# Mutating a nanobody against a hydrogenase maturation protease

The target was a hydrogenase maturation protease from the Parcubacteria group.

Target sequence: MKIFIFGNPDIEEDSLPVKLMPQLKKQVPNFDFVHLDPNEEWGEIPEHFVMIDTVQGIDGVMVFNDLEKIEQTPLVSLHDFDVVANLKWLKKLGTIKKITIIGVPTGGMDVNDIAESINNILINLRM

Starting nanobody, numbered sequentially along the chain: DVQLQASGGGSVQAGGSLRLSCVASQNLLDFFLLGWYRQVPGSQRERVALIADDETNYAGSVEGRFTISRDNAKNSIYLQMNNLKPEDSAVYYCRAKNLRIYWGQGTQVTVSS

Predicted complex (target, then binder):
Amino acid sequence: MKIFIFGNPDIEEDSLPVKLMPQLKKQVPNFDFVHLDPNEEWGEIPEHFVMIDTVQGIDGVMVFNDLEKIEQTPLVSLHDFDVVANLKWLKKLGTIKKITIIGVPTGGMDVNDIAESINNILINLRM
Amino acid sequence: DVQLQASGGGSVQAGGSLRLSCVASQNLLDFFLLGWYRQVPGSQRERVALIADDETNYAGSVEGRFTISRDNAKNSIYLQMNNLKPEDSAVYYCRAKNLRIYWGQGTQVTVSS
Repeated sequence: MKIFIFGNPDIEEDSLPVKLMPQLKKQVPNFDFVHLDPNEEWGEIPEHFVMIDTVQGIDGVMVFNDLEKIEQTPLVSLHDFDVVANLKWLKKLGTIKKITIIGVPTGGMDVNDIAESINNILINLRM
Repeated sequence: DVQLQASGGGSVQAGGSLRLSCVASQNLLDFFLLGWYRQVPGSQRERVALIADDETNYAGSVEGRFTISRDNAKNSIYLQMNNLKPEDSAVYYCRAKNLRIYWGQGTQVTVSS
């Protein structure tokens, strides 16, 4: 099962999902973690798009099953305009039928606690 | 094949304005993400302004000074650049994206102090 990771390792507040990739690969080796750049062409996209990205306005790791839910939550937003635009378009085409967004806070949470939360979410998705 | 033609570059003094145009060879509605990028020699292309449907996004360095817009009837996007600074000097490229990415040839903007 592919898990798509967004973030720029050169931008501190947007780097955490990318920096977590080595730890996640060790802890949940049955998942295929793929770093996507929203400004490049994307390859083959599954119907259930599971992603990890930085979300502004959250205090801990949260799961969103809909882009509309994030957009309707006051003071909560996805970090990258390009990510939102790509996902809306792929849903409109019918390429993506279900989205699971694992939102990581911009700061204030221990990295090991973030990784543990993500592991629990991913294990439950396979079940 | 998709062709993008960028134009409207030139030389201007600091504080001046320019309007860039980009004409697509096909319907703009075939693309979900349109924008302008710029490149200074020795650097990678950087995002300047994006438009998706009616939503826009700007680089912090140009916000409040530059405005992206589109005219679907003319298959064109525009970049209105006001209060230009020497650091805005670059080659400006329009870009259109669907499953693939298409670039214009670029137009030079030069801002002198």

Every structure and outcome here was computed, and none was measured in a laboratory.

## Round 1

Mutating leucine 33 to tryptophan and isoleucine 101 to threonine in the binder was expected to lower affinity sharply. In the parent, Leu33 of CDR1 grazed the target's Phe81, Asp82 and Ala85, while Ile101 of CDR3 lay against target Glu40 and Glu41. The mutant could not be placed reliably, perhaps through crowding at 33 or lost packing at 101.

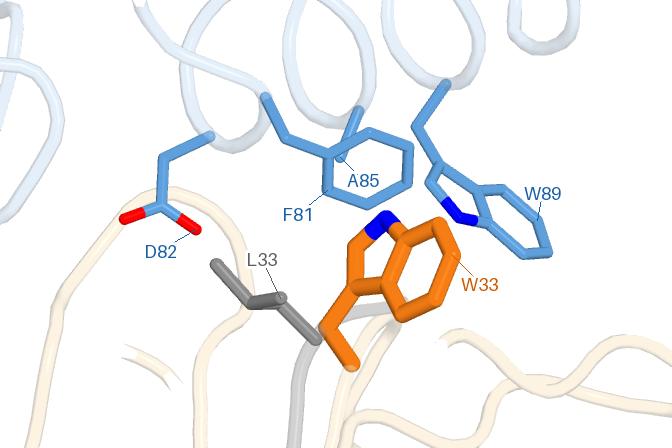
Leucine 33 to tryptophan, with the old side chain gray, the new one orange, and target Phe81, Asp82, Ala85 and Trp89 blue. Only one of the repeated predictions is pictured each time, with dashes for its possible hydrogen bonds; only those that persist from model to model count as bonds in the text.

## Round 2

Per the model, leucine 33 to arginine with arginine 100 to aspartate probably impaired recognition severely. No dependable binding mode emerged. The binder's Arg100 had rested on target Glu41, where an aspartate could be repelled.

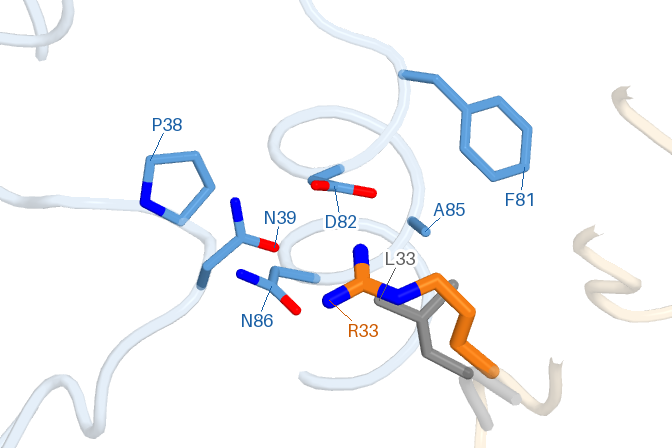
Leucine 33 to arginine, near target Phe81, Asp82, Ala85 and Asn86.

## Round 3

The form with lysine 97 to arginine and leucine 99 to threonine performed better than the parent in the prediction, and replaced it. In CDR3, Arg97 kept lysine's hydrogen bonds to the backbone of target Pro38 and Glu40 but lost one to Asn86. Thr99 touched target Trp89, as leucine had, and binder Glu55 now sat near the like-charged target Glu71. Arginine suits backbone carbonyls, but these contacts did not explain the gain.

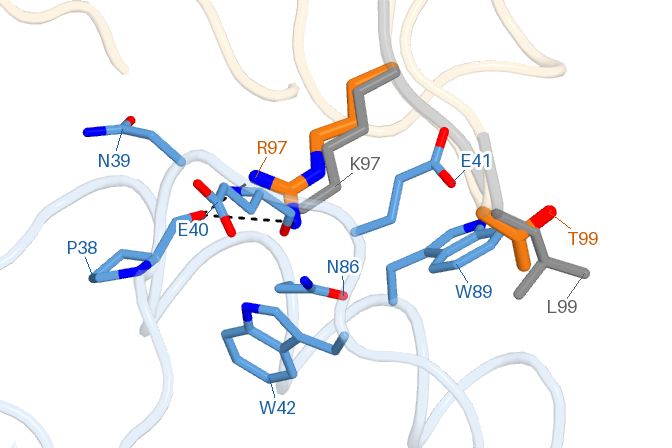
Lysine 97 to arginine and leucine 99 to threonine, with target Pro38, Glu40, Asn86 and Trp89.

## Round 4

The variant with leucine 50 to threonine and asparagine 98 to tyrosine was likely to bind far less avidly than the parent. Leu50 of CDR2 had covered target Phe81, and Asn98 of CDR3 had met target Trp89. The mutant's position was uncertain, and either less hydrophobic cover or added bulk could have been responsible.

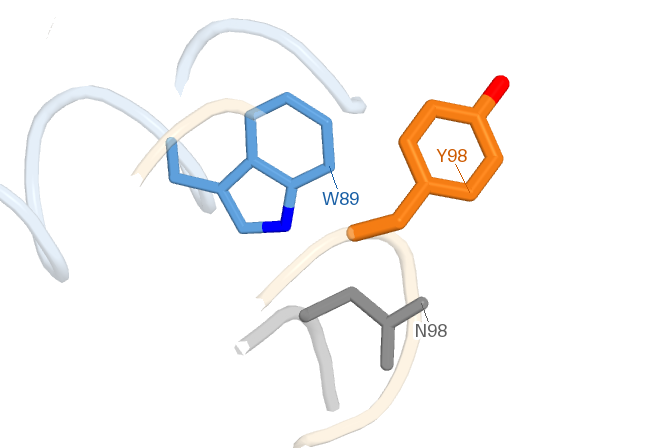
Asparagine 98 to tyrosine, beside target Trp89.

## Round 5

After arginine 97 to threonine and threonine 99 to serine, the binder showed a large predicted loss in affinity. No convincing complex formed. Threonine was probably too short to reach the target backbone at Pro38 and Glu40, and serine offered target Trp89 less surface.

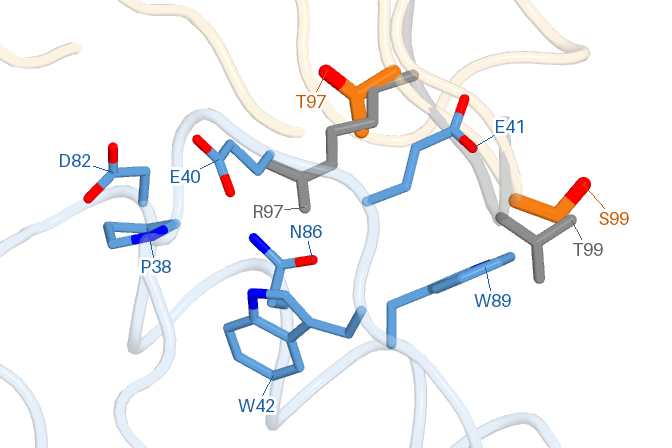
Arginine 97 to threonine and threonine 99 to serine, with target Pro38, Glu40 and Trp89.

## Round 6

Mutating leucine 33 to isoleucine and threonine 99 to arginine was expected to lower affinity. Ile33 touched target Asp82 and Ala85 where leucine had touched Phe81 and Asp82. Arg99 left target Trp89 and only brushed Glu41, Leu90 and Thr95. Binder Asn98 also lost Trp89, and binder Arg95 lost its hydrogen bond to the target's Asn39 backbone, suggesting that CDR3 had shifted.

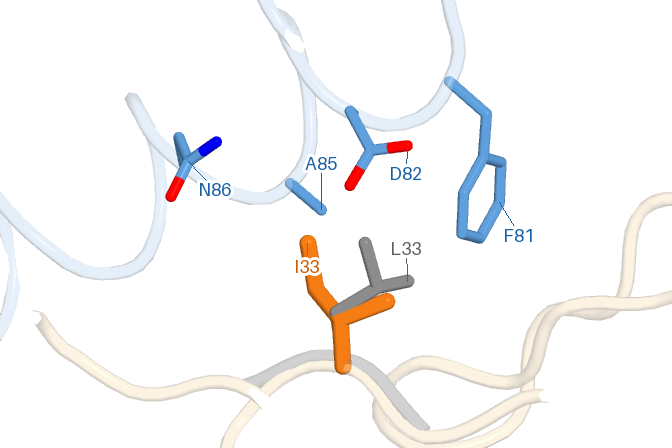
Leucine 33 to isoleucine, near target Phe81, Asp82 and Ala85.

## Round 7

Per the model, arginine 95 to histidine with threonine 99 to tyrosine probably damaged recognition badly. The mutant found no settled placement. Histidine may have been too short to replace the bond from Arg95 of CDR3 to the target's Asn39 backbone, leaving tyrosine's own effect near target Trp89 unknown.

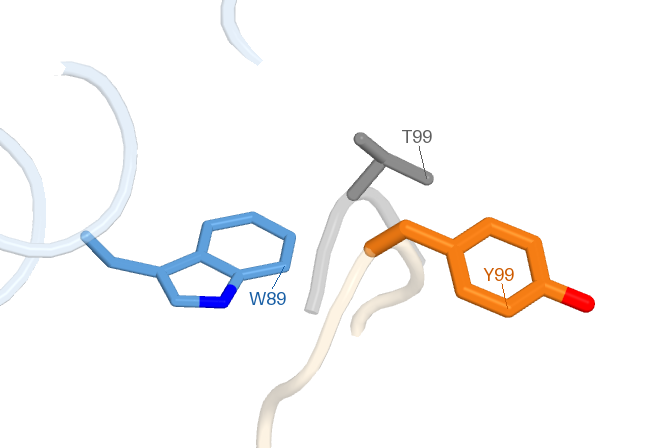
Threonine 99 to tyrosine, beside target Trp89.

## Round 8

The form with leucine 33 to lysine and arginine 97 to tryptophan performed far worse than the parent in the prediction. Its docking was unreliable. Lysine put a charge where leucine had met target Phe81, and tryptophan probably could not reproduce arginine's bonds to the target's Pro38 and Glu40.

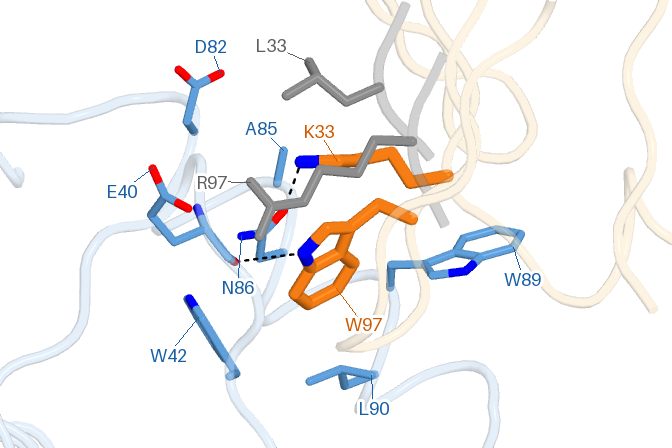
Arginine 97 to tryptophan and leucine 33 to lysine, with target Glu40, Asp82, Asn86 and Trp89.

## Round 9

The variant with glutamate 55 to tyrosine and arginine 100 to histidine was likely to bind much less avidly. Tyr55 in CDR2 stayed on target Phe81, shedding both the repulsion from Glu71 and a salt bridge to Lys88. His100 still touched target Glu41 but lacked arginine's salt bridge to it. The lost charge pairs may have outweighed a new one between binder Arg97 and target Asp82.

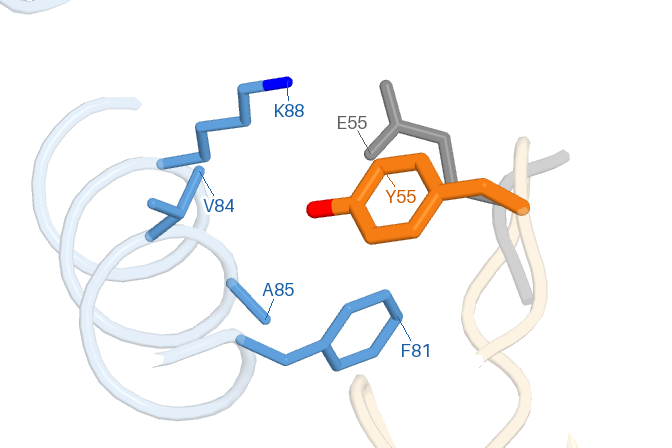
Glutamate 55 to tyrosine, near target Phe81 and Lys88.

## Round 10

After alanine 52 to proline and glutamate 55 to aspartate, predicted affinity fell far below the parent's. Both CDR2 residues had touched target Phe81, and the mutant had no trustworthy pose. Proline may have distorted the loop, while aspartate had less reach toward target Lys88.

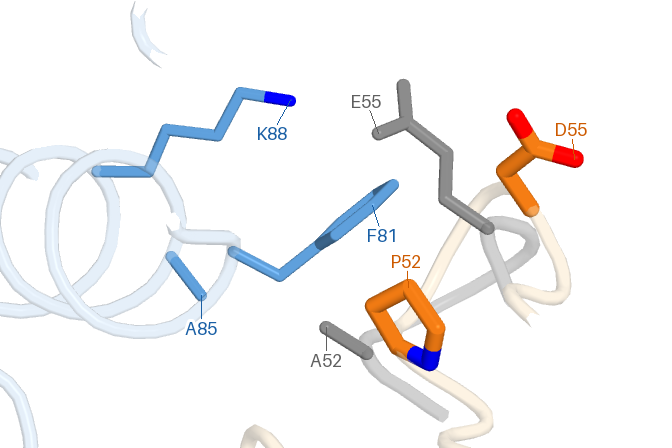
Glutamate 55 to aspartate and alanine 52 to proline, with target Phe81, Ala85 and Lys88.

## Round 11

Mutating phenylalanine 32 to histidine and glutamate 55 to arginine was expected to raise affinity, and this design became the parent. His32 in CDR1 kept a ring against target Ala85 and Trp89, and turned simple contact with Asn86 into a hydrogen bond. Arg55 stayed on target Phe81 and removed the repulsion from Glu71, but faced the positive Lys88. Either mutation might have driven the gain, and the salt bridge to Lys88 was evidently dispensable.

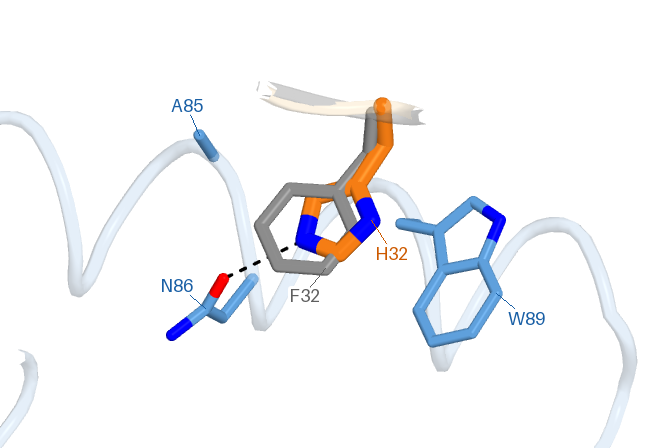
Phenylalanine 32 to histidine, with target Ala85, Asn86 and Trp89.

## Round 12

Per the model, asparagine 57 to threonine with threonine 99 to arginine probably left recognition intact, and the parent was retained. Position 57 in CDR2 still touched target Phe81, and 99 still touched target Trp89. Arg99 was thus tolerated here, so the loss in round 6 may have reflected Ile33 or the different parent.

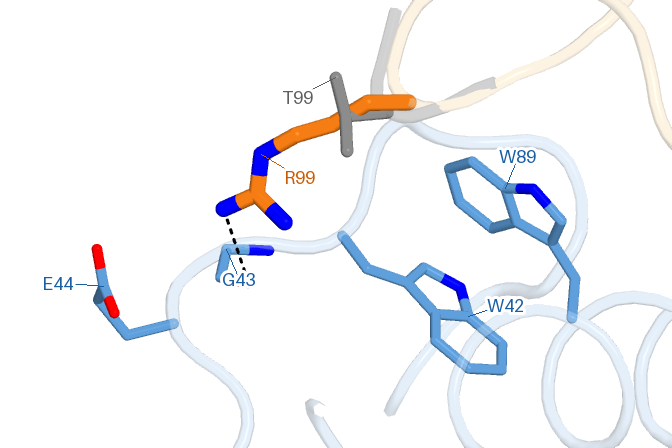
Threonine 99 to arginine, near target Trp42, Gly43, Glu44 and Trp89.

## Round 13

The form with arginine 97 to histidine and isoleucine 101 to glycine was predicted to perform far worse than the parent. His97 lost both bonds to the target's Pro38 and Glu40 and merely skimmed Asn86. Gly101 gave up isoleucine's packing and its backbone hydrogen bond to target Glu41. Binder Arg95 also lost a salt bridge to target Asp82, and a bond from framework Tyr37 to target Asn39 apparently could not compensate.

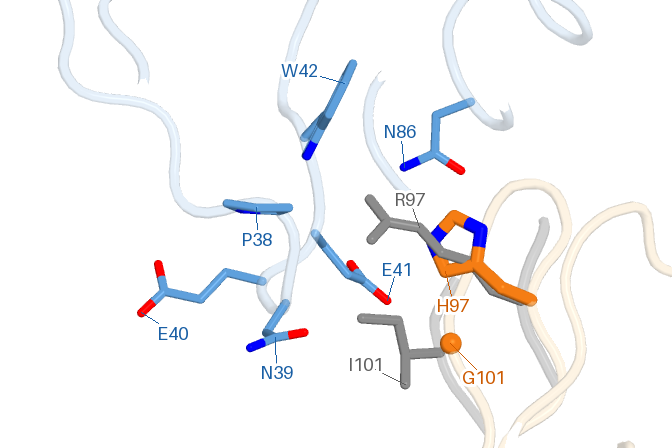
Arginine 97 to histidine and isoleucine 101 to glycine, with target Pro38, Asn39, Glu40, Glu41 and Asn86.

## Round 14

The variant with arginine 55 to isoleucine and arginine 97 to methionine was likely to bind far less avidly. Ile55 kept target Phe81 without repelling Lys88. Met97 leaned on target Asn86, but its side chain could not donate hydrogen bonds to Pro38 and Glu40, the likelier problem. Binder Tyr37 again gained target Asn39, while binder Arg95 lost target Asp82.

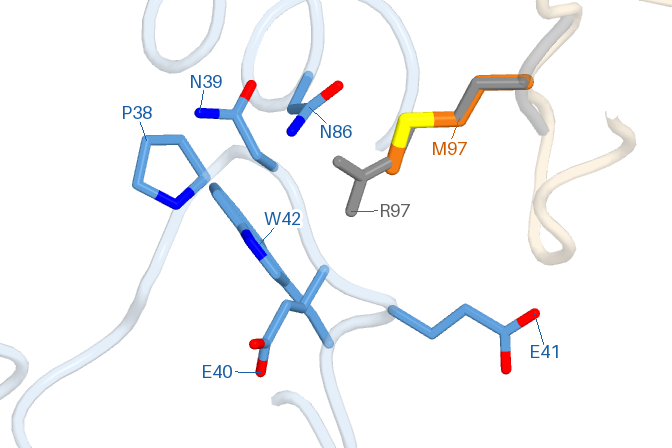
Arginine 97 to methionine, near target Pro38, Glu40 and Asn86.

## Round 15

After asparagine 57 to aspartate and isoleucine 101 to leucine, the binder showed a predicted loss in affinity. Both positions kept their contacts, and binder Arg97 even added a hydrogen bond to target Asn86, so the contacts offered no explanation. A negative charge beside the hydrophobic target Phe81 was one possible cost.

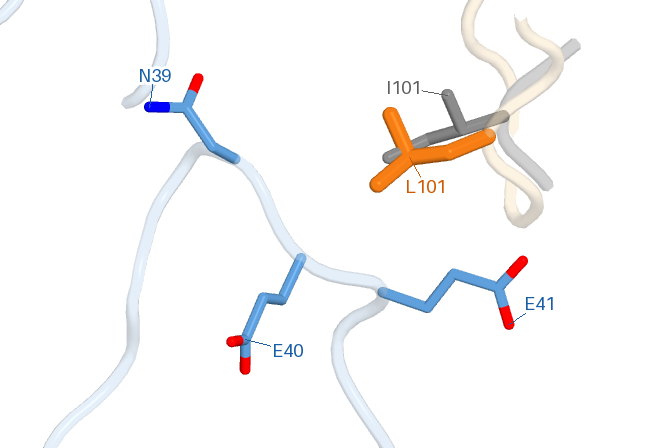
Isoleucine 101 to leucine, with target Asn39, Glu40 and Glu41.

## Round 16

Mutating alanine 52 to leucine and asparagine 57 to phenylalanine was expected to lower affinity greatly. The complex could not be modelled with confidence. Both original residues had touched target Phe81, and enlarging them together may have overfilled that space.

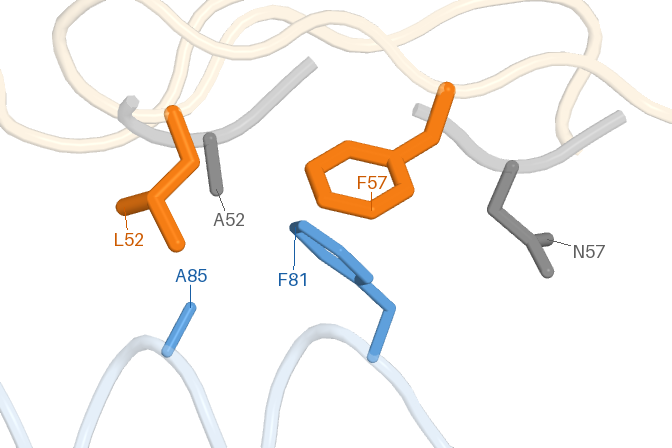
Alanine 52 to leucine and asparagine 57 to phenylalanine, with target Phe81 and Ala85.

## Round 17

Per the model, asparagine 98 to phenylalanine with isoleucine 101 to threonine probably impaired recognition severely. Despite its size, Phe98 hardly reached target Trp89. Thr101 traded its contacts with target Glu40 and Glu41 for a hydrogen bond to the Asn39 backbone. Binder Arg97 gained target Asn86, but binder Arg100 lost its salt bridge to Glu41, suggesting a looser hold on that acidic loop.

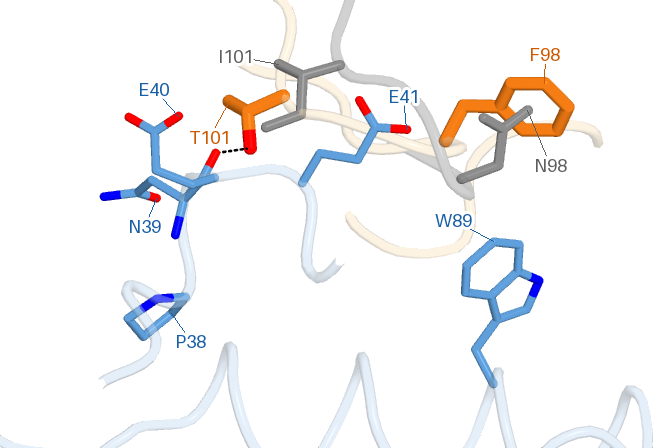
Isoleucine 101 to threonine and asparagine 98 to phenylalanine, with target Asn39, Glu40, Glu41 and Trp89.

## Round 18

The form with asparagine 57 to tyrosine and threonine 99 to tryptophan performed better than the parent in the prediction, and was kept. Tyr57 set a ring against target Phe81, and binder Arg55 gained contact with target Val84. Where threonine had met only target Trp89, Trp99 also covered Leu90 and Leu93. Burying more hydrophobic helix surface plausibly helped, though neither mutation was tested alone.

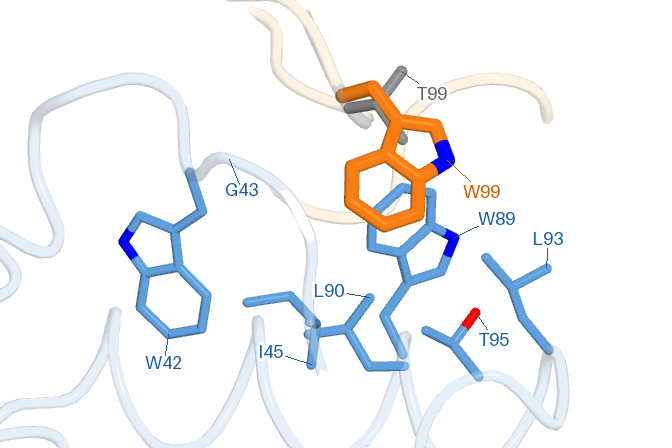
Threonine 99 to tryptophan, with target Trp89, Leu90 and Leu93.

## What the predictions favor

The best design came from round 18 and carried His32, Arg55, Tyr57, Arg97 and Trp99. It was predicted to bind far better than the start, with moderate confidence in its interface.

Final sequence: DVQLQASGGGSVQAGGSLRLSCVASQNLLDFHLLGWYRQVPGSQRERVALIADDRTYYAGSVEGRFTISRDNAKNSIYLQMNNLKPEDSAVYYCRARNWRIYWGQGTQVTVSS

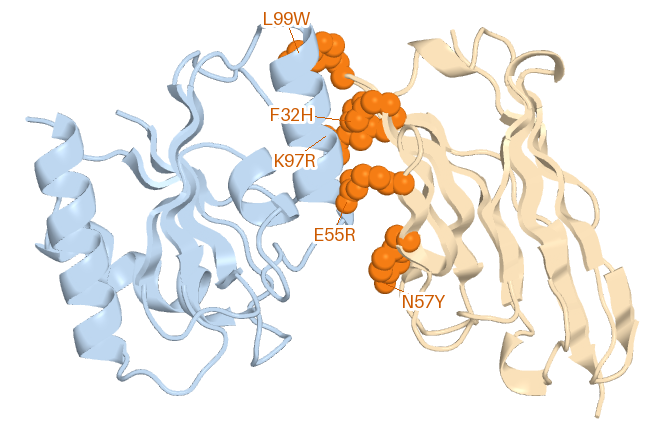
The final complex, with the target pale blue, the binder pale orange and the side chains that differ from the start as orange spheres.

Because mutations came in pairs, preferences at single positions remained inferences. On the target's helical surface, the predictions favored surrounding Phe81 with the binder's Leu33, Leu50, a small Ala52, Arg55 and an aromatic Tyr57. They also favored a polar ring at binder position 32 for target Asn86, and tryptophan at 99 for target Trp89, Leu90 and Leu93.

At the target's loop from Pro38 to Glu41, they favored long, positive hydrogen-bond donors at binder positions 95 and 97, with Arg100 and Ile101 against Glu41. The binder's Arg95 and framework Arg47 also paired with target Asp82, and Arg47 with Asp80.

The mutations to avoid appeared only in designs predicted to be weaker: replacing Leu33, Leu50, Ala52, Arg95, Arg100 or Ile101, placing an aromatic residue at 98, or removing the positive charge at 97.